# Shaping a nanobody against an archease domain-containing protein

Target, an archease domain-containing protein from Euryarchaeota: MSFEERDHTADILMHIRADGPAGLFADAGHALMKIMYKGTAKPLQEITITAAGPTLDHLLHVFLSDLLFESEVRNLVFCEFEFIFGEGEVTAILRGEPFNPSVHGGGAEVKGISWHGLFIKSEQDGLTCDILFDV

Starting nanobody, numbered sequentially along the chain: DVQLVESGGGLVQAGGSLRLSCAASGFTFSSTPMYWGRQAPGKGREWVSGISGSGSITAYASSVKGRFTISRDNAKNTLYLQMNNLKPEDTALYYCAKDYPPPELNLDYWGQGTQVTVSS

In silico complex, binder last:
């Protein structure tokens, strides 16, 4: 009897650039959904989540971790995001639709969002961030 | 060029009301979250309220919740703060900010502010 290690997806590094924090978080959320799912989704349902943290970096990590969790637990594919920030919190509206294997299937399983190298940088024209997704 | 111009401040007795306006230009207002902040004499800037681009989410500092209401008119590129039941501790320079709440990021654009003075 022999065993062979199966191929697995290498971790994915995404480079995010946006004009401001709401755009950065939205682009990060879209990047996560693009890794997890194929195809497109319609904004037919919405949920609201709140993430808390001491810095914008921490808020982004918590937001993405919560988005991953909510997408998996609810079996929803999200396609629209709105944000409000304040007092060490971010509140997000997530809009999407139920997962449909024939439309959204074939993406990668995301195990988590790495803290490694997760820093939001101020640039001349906005914000940038590198996000490492564990797949 | 991003410009934010606050107006509507003034002198008011405790218990009174004021409505602040923030005229915005130089960016797509309807897709941009907006915030009110304030700076009391001798203190740092603090967050007061925020509203999402569509207006579907609003948030308030605990010190103003129930007394202040943030709103926006995306057709007029204007942000509002209705302030009711004003208290002397609400005395501050009020300013609007684009994208992120004061005082956290130097990237936020804010106006010169409008003075609110609440007499006891």
């Amino acid at each position: 009897m022999s065993f062979e290690e199966r191929d697995h997806t290498a971790d994915i590094l995404m480079h995010i650039r946006a004009d401001g924090p709401a755009g950065l978080f939205a682009d990060a959320g879209h990047a996560l959904m693009k890794i997890m799912y194929k195809g497109t989704a319609k904004p037919l349902q919405e949920i609201t989540i709140t993430a808390a943290g001491p810095t914008l970096d921490h808020l982004l990590h918590v937001f993405l971790s919560d988005l991953l969790f909510e997408s998996e637990v609810r079996n929803l594919v999200f396609c629209e995001f709105e944000f409000i920030f304040g007092e060490g919190e971010v509140t997000a509206i997530l809009r999407g639709e139920p997962f449909n294997p024939s439309v959204h299937g074939g993406g990668a399983e995301v195990k988590g969002i790495s803290w490694h190298g997760l820093f939001i940088k101020s640039e001349q024209d906005g914000l940038t961030c590198d996000i490492l997704f564990d797949v | 060029d991003v410009q934010l111009v606050e107006s509507g401040g003034g002198l008011v007795q405790a218990g009174g009301s004021l409505r602040l306006s923030c005229a915005a230009s130089g960016f797509t207002f309807s897709s941009t979250p907006m915030y009110w902040g304030r700076q009391a004499p001798g203190k740092g800037r603090e967050w007061v309220s925020g509203i999402s681009g569509s207006g579907s989410i609003t948030a308030y500092a605990s010190s103003v919740k129930g007394r202040f209401t943030i709103s926006r008119d995306n057709a007029k590129n204007t942000l509002y703060l209705q302030m009711n039941n004003l208290k002397p501790e609400d005395t501050a320079l009020y300013y609007c900010a684009k994208d992120y709440p004061p005082p956290e990021l130097n990237l936020d654009y804010w106006g010169q502010g409008t003075q609110v003075t609440v007499s006891s």

All structures and binding effects here are computed estimates that await experimental confirmation.

## CDR2 and the target's strands

Problem: Binder S56 hydrogen-bonds to target E82, binder Y100 rests on target F85, and binder L107 grazes target S122 and L127. Could S to R at position 56, Y to D at position 100 and L to P at position 107 boost predicted affinity?

Solution: No, predicted binding stays about level, and the start remains the running best. R56 forms a salt bridge with target E46 but lies near the like-charged target R95, while D100 and P107 make no lasting contact. Gains and losses may cancel.

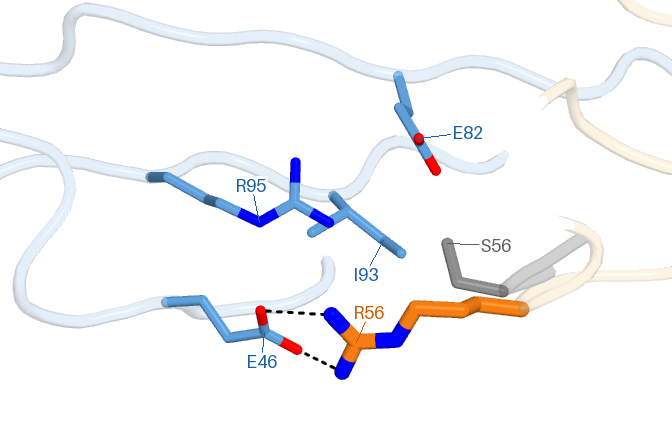
S to R at position 56, with the old side chain gray, the new one orange, and target E46, E82, I93 and R95 blue. Throughout, dashed lines are the polar contacts of just the one model drawn; a bond that most other predictions lack is treated as absent in the text.

Problem: Binder S52 hydrogen-bonds to target E82. Does S to D at position 52 leave predicted binding better or worse than the running best?

Solution: Far worse, with no reliable pose. Aspartate probably fails because it replaces a hydrogen-bond donor with a negative charge beside a glutamate.

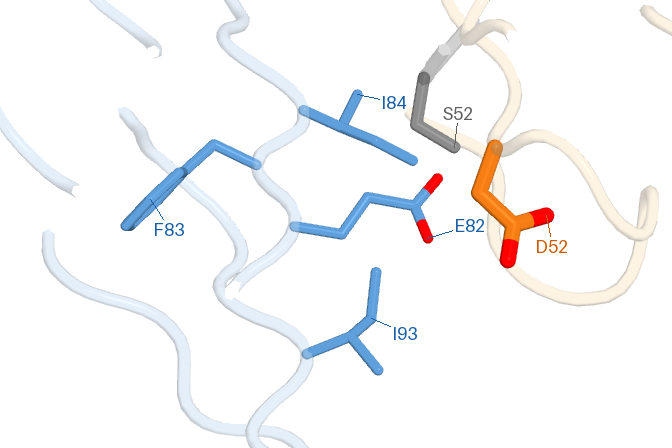
S to D at position 52, with target E82, I84 and I93.

Problem: Binder G50 grazes target I84, binder I57 lies against target I84, T91 and I93, and binder D99 meets target P21. Do G to A at position 50, I to D at position 57 and D to A at position 99 leave modelled binding unchanged?

Solution: No, it falls sharply, and the binder cannot be placed confidently. A charge against hydrophobic isoleucines is a plausible cause, though no substitution is isolated.

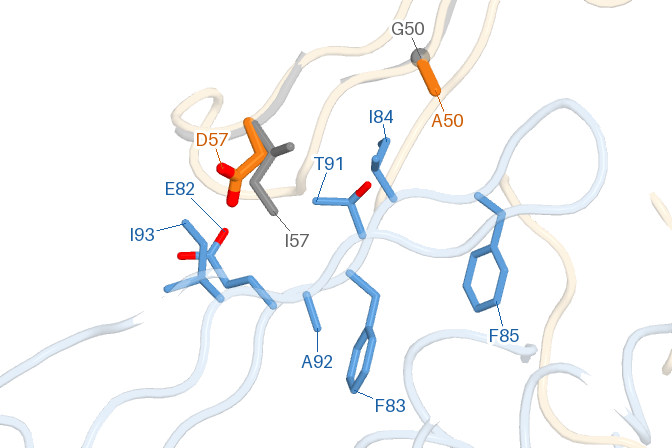
I to D at position 57 and G to A at position 50, overlaid on the earlier pose with target I84, T91 and I93.

## CDR3 and the surface around target L56

Problem: Binder P101 contacts target F85, and binder L105 only brushes target P21 and L56. Could P to T at position 101 and L to Y at position 105 strengthen predicted binding?

Solution: Yes, predicted binding improves, and both enter the running best. T101 meets target P21, and Y105 spreads across target L56, I120, S122 and L127. The larger ring probably fills this mostly hydrophobic patch better, although either substitution could contribute.

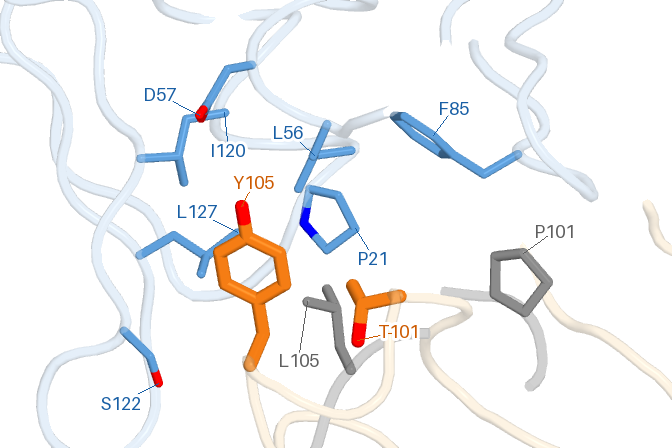
L to Y at position 105 and P to T at position 101, with target P21, L56, I120 and L127.

## The loops along target E82 to G86

Problem: Binder S52 bonds to target E82, binder A59 grazes target I84, and binder Y100 covers target F85 and G86. Is predicted binding better or worse with S to N at position 52, A to F at position 59 and Y to P at position 100?

Solution: Far worse, and no dependable pose emerges. Larger CDR2 side chains may crowd the target's strand, or proline may distort CDR3.

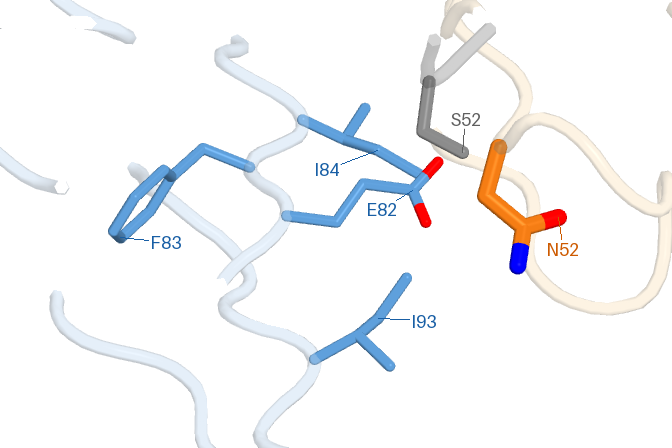
S to N at position 52, with target E82, I84 and I93.

Problem: Binder P33 touches target A22, binder I57 spans target I84 and T91 to I93, and binder Y100 covers target F85 and G86. Do P to A at position 33, I to R at position 57 and Y to F at position 100 leave computed binding unchanged?

Solution: No, it goes down. R57 keeps only target I93, A33 and F100 scarcely reach the target, and binder S52 loses its hydrogen bond. Looser packing is the likely cost.

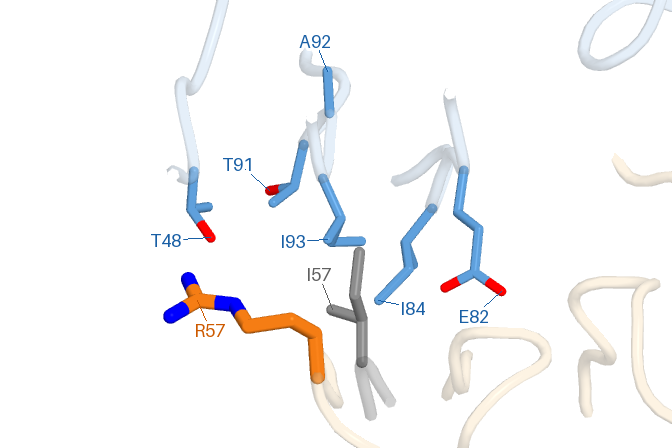
I to R at position 57, with target I84, T91, A92 and I93.

Problem: Binder P33 touches target A22, binder Y35 hydrogen-bonds to the backbone of target F85, and binder L107 lies along target D125 to L127. Could P to L at position 33, Y to D at position 35 and L to K at position 107 raise predicted affinity?

Solution: No, predicted affinity drops steeply, leaving no trustworthy pose. Two new charges at packed positions may be costly to bury.

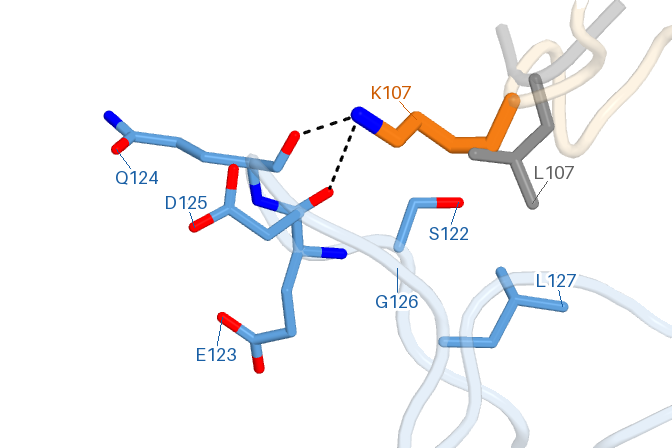
L to K at position 107, with target D125, G126 and L127.

Problem: Binder S52 bonds to target E82, and binder Y100 covers target F85 and G86. Do S to L at position 52 and Y to F at position 100 make modelled binding better or worse?

Solution: Worse. L52 reaches target I84 and I93, but binder positions 52 and 54 lose their bonds to target E82, and F100 makes only glancing contact. The added packing apparently cannot repay these losses.

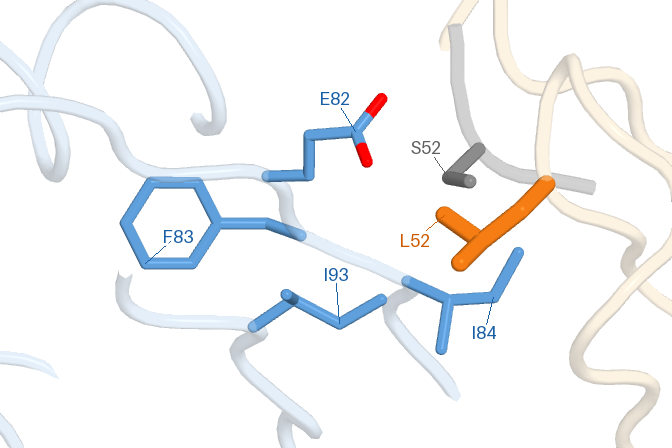
S to L at position 52, with target E82, I84 and I93.

Problem: Binder I51 grazes target I84, binder S54 bonds to target E82 through side chain and backbone, and binder Y100 covers target F85 and G86. Is predicted binding unchanged by I to T at position 51, S to G at position 54 and Y to F at position 100?

Solution: No, it declines. T51 still grazes the target, G54 keeps only the backbone bond, and F100 hardly reaches target F85. Phenylalanine repeatedly packs poorly here, hinting that a polar tip helps, but it is never tested alone.

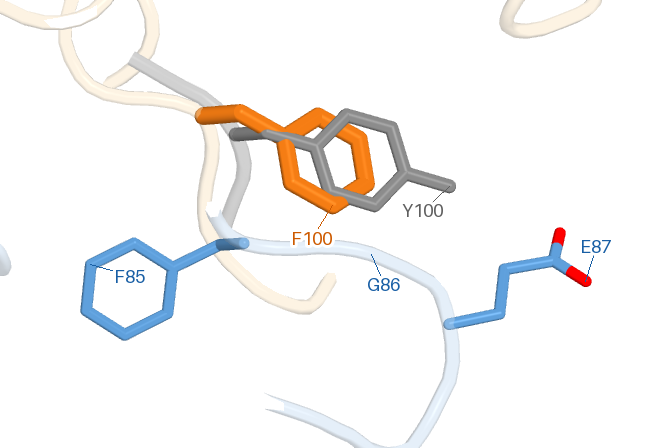
Y to F at position 100, with target F85, G86 and E87.

## Binder position 35 and the base of CDR3

Problem: Binder Y35 rests on target F85 and bonds to its backbone, while binder Y109 hydrogen-bonds to target D125. Could Y to P at position 35 and Y to R at position 109 boost predicted binding?

Solution: No, it stays about level, and neither is kept. P35 loses contact, while R109 forms a salt bridge with target D125 that may compensate.

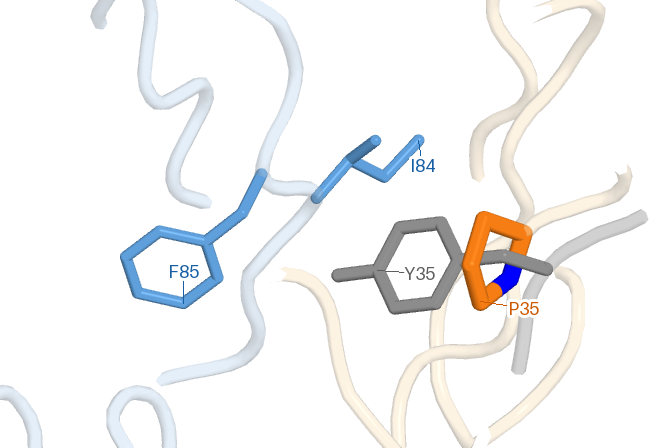
Y to P at position 35, with target I84 and F85.

Problem: Binder D108 has no stable target contact. Does D to F at position 108 leave predicted binding better or worse?

Solution: Neither; it looks about equal, and the running best stands. F108 also finds no partner, which probably explains the tie.

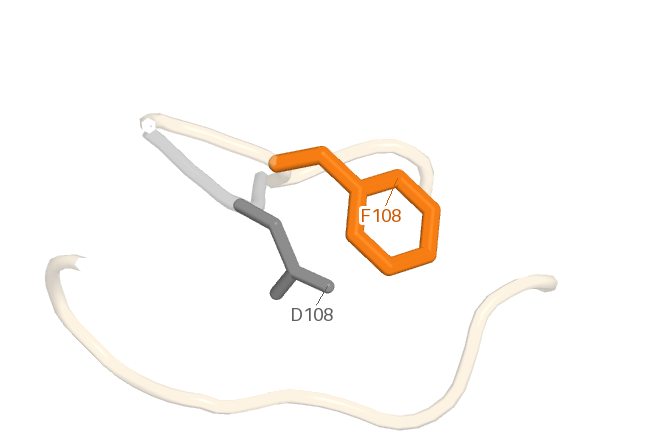
D to F at position 108, with no target residue near enough to draw.

## The loops facing target P21, E82 and F85

Problem: Binder I51 grazes target I84, and binder T101 sits against target P21. Do I to F at position 51 and T to I at position 101 leave modelled binding unchanged?

Solution: No, it goes down. F51 adds no packing, I101 loses target P21, and binder Y100 loses target G86. Either bulkier residue may displace its loop, but the contacts do not settle the cause.

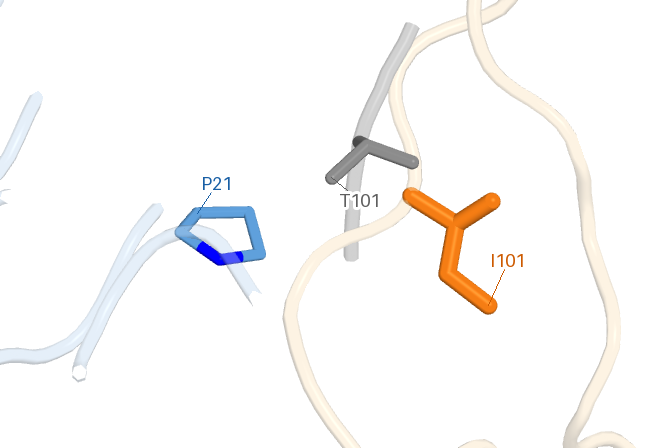
T to I at position 101, with target P21.

Problem: Binder Y100 covers target F85 and G86. Could Y to R at position 100 increase predicted affinity?

Solution: Yes, predicted affinity rises, and R100 joins the running best. It touches the same residues, while binder Y35 stops packing against target F85, so the contacts do not explain the gain. Attraction to nearby target E87 is one possibility.

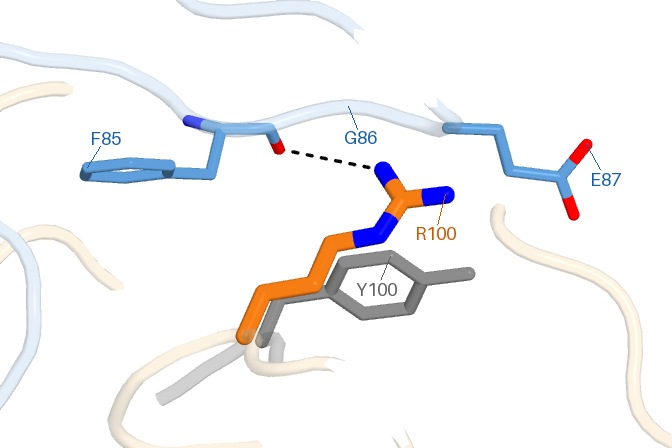
Y to R at position 100, with target F85, G86 and E87.

Problem: Binder S52 and S56 hydrogen-bond to target E82 and R95 respectively, and binder T101 touches target P21. Is computed binding better or worse after S to L at position 52, S to Y at position 56 and T to D at position 101?

Solution: Far worse, with no convincing pose. Bulky replacements may disrupt the serines' bonds, and aspartate may sit poorly against a nonpolar proline.

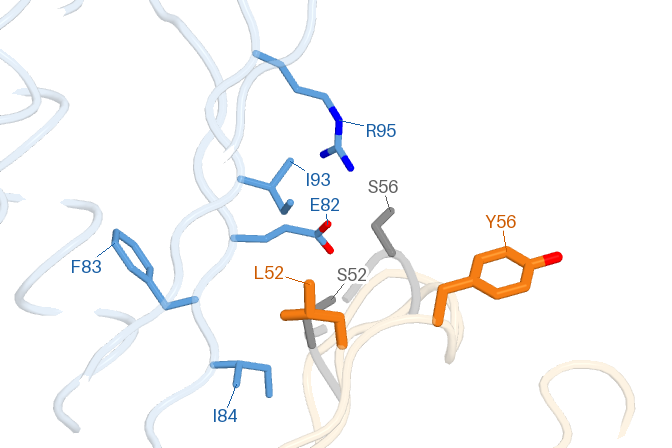
S to L at position 52 and S to Y at position 56, with target E82, I93 and R95.

Problem: Binder G53 brushes target E82, binder R100 covers target F85 and G86, and binder T101 touches target P21. Do G to S at position 53, R to Y at position 100 and T to L at position 101 leave predicted binding unchanged?

Solution: No, it goes up, and all three are kept. The pose shifts, and S53 bonds to target E82 through side chain and backbone, while binder S52 and S54 each give up a bond to it. Y100 reaches target P21, L56 and F85, and L101 has no lasting contact. The new seating probably helps, but no single substitution can take the credit.

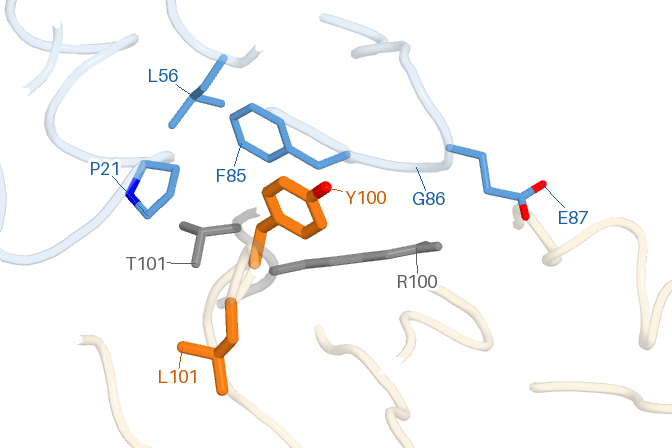
R to Y at position 100 and T to L at position 101, with target P21, L56 and F85.

## The whole interface

That step gives the overall best design, predicted to bind far better than the start: DVQLVESGGGLVQAGGSLRLSCAASGFTFSSTPMYWGRQAPGKGREWVSGISSSGSITAYASSVKGRFTISRDNAKNTLYLQMNNLKPEDTALYYCAKDYLPPEYNLDYWGQGTQVTVSS

It carries G to S at position 53, P to L at position 101 and L to Y at position 105.

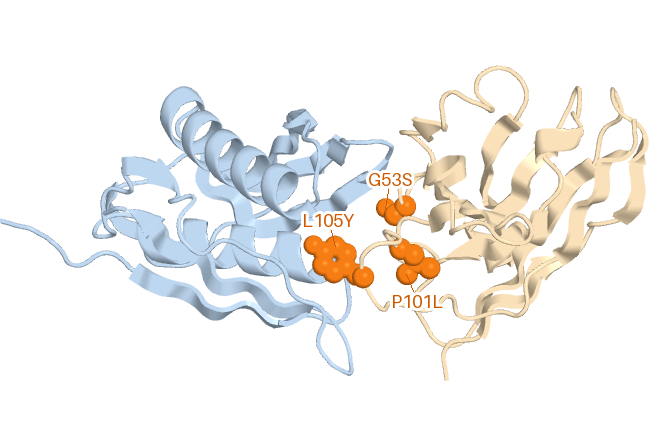
The final complex, with the target pale blue, the binder pale orange and side chains that differ from the start as orange spheres.

The predictions favor small hydrogen-bond donors at binder positions 52 to 54, around target E82, and a hydrophobic binder I57 against target I93. In CDR3, they favor tyrosine at 105 over target L56, I120 and L127, supported by leucine at 107, with tyrosine or arginine at 100 against target F85. Binder Y35 and W47 bond to the target strand's backbone, although losing Y35 is tolerated alongside arginine at 109.

The clearest thing to avoid is a negative charge at binder position 52. Combined substitutions also argue, less firmly, against larger residues at 52, charges at 57 and phenylalanine at 100.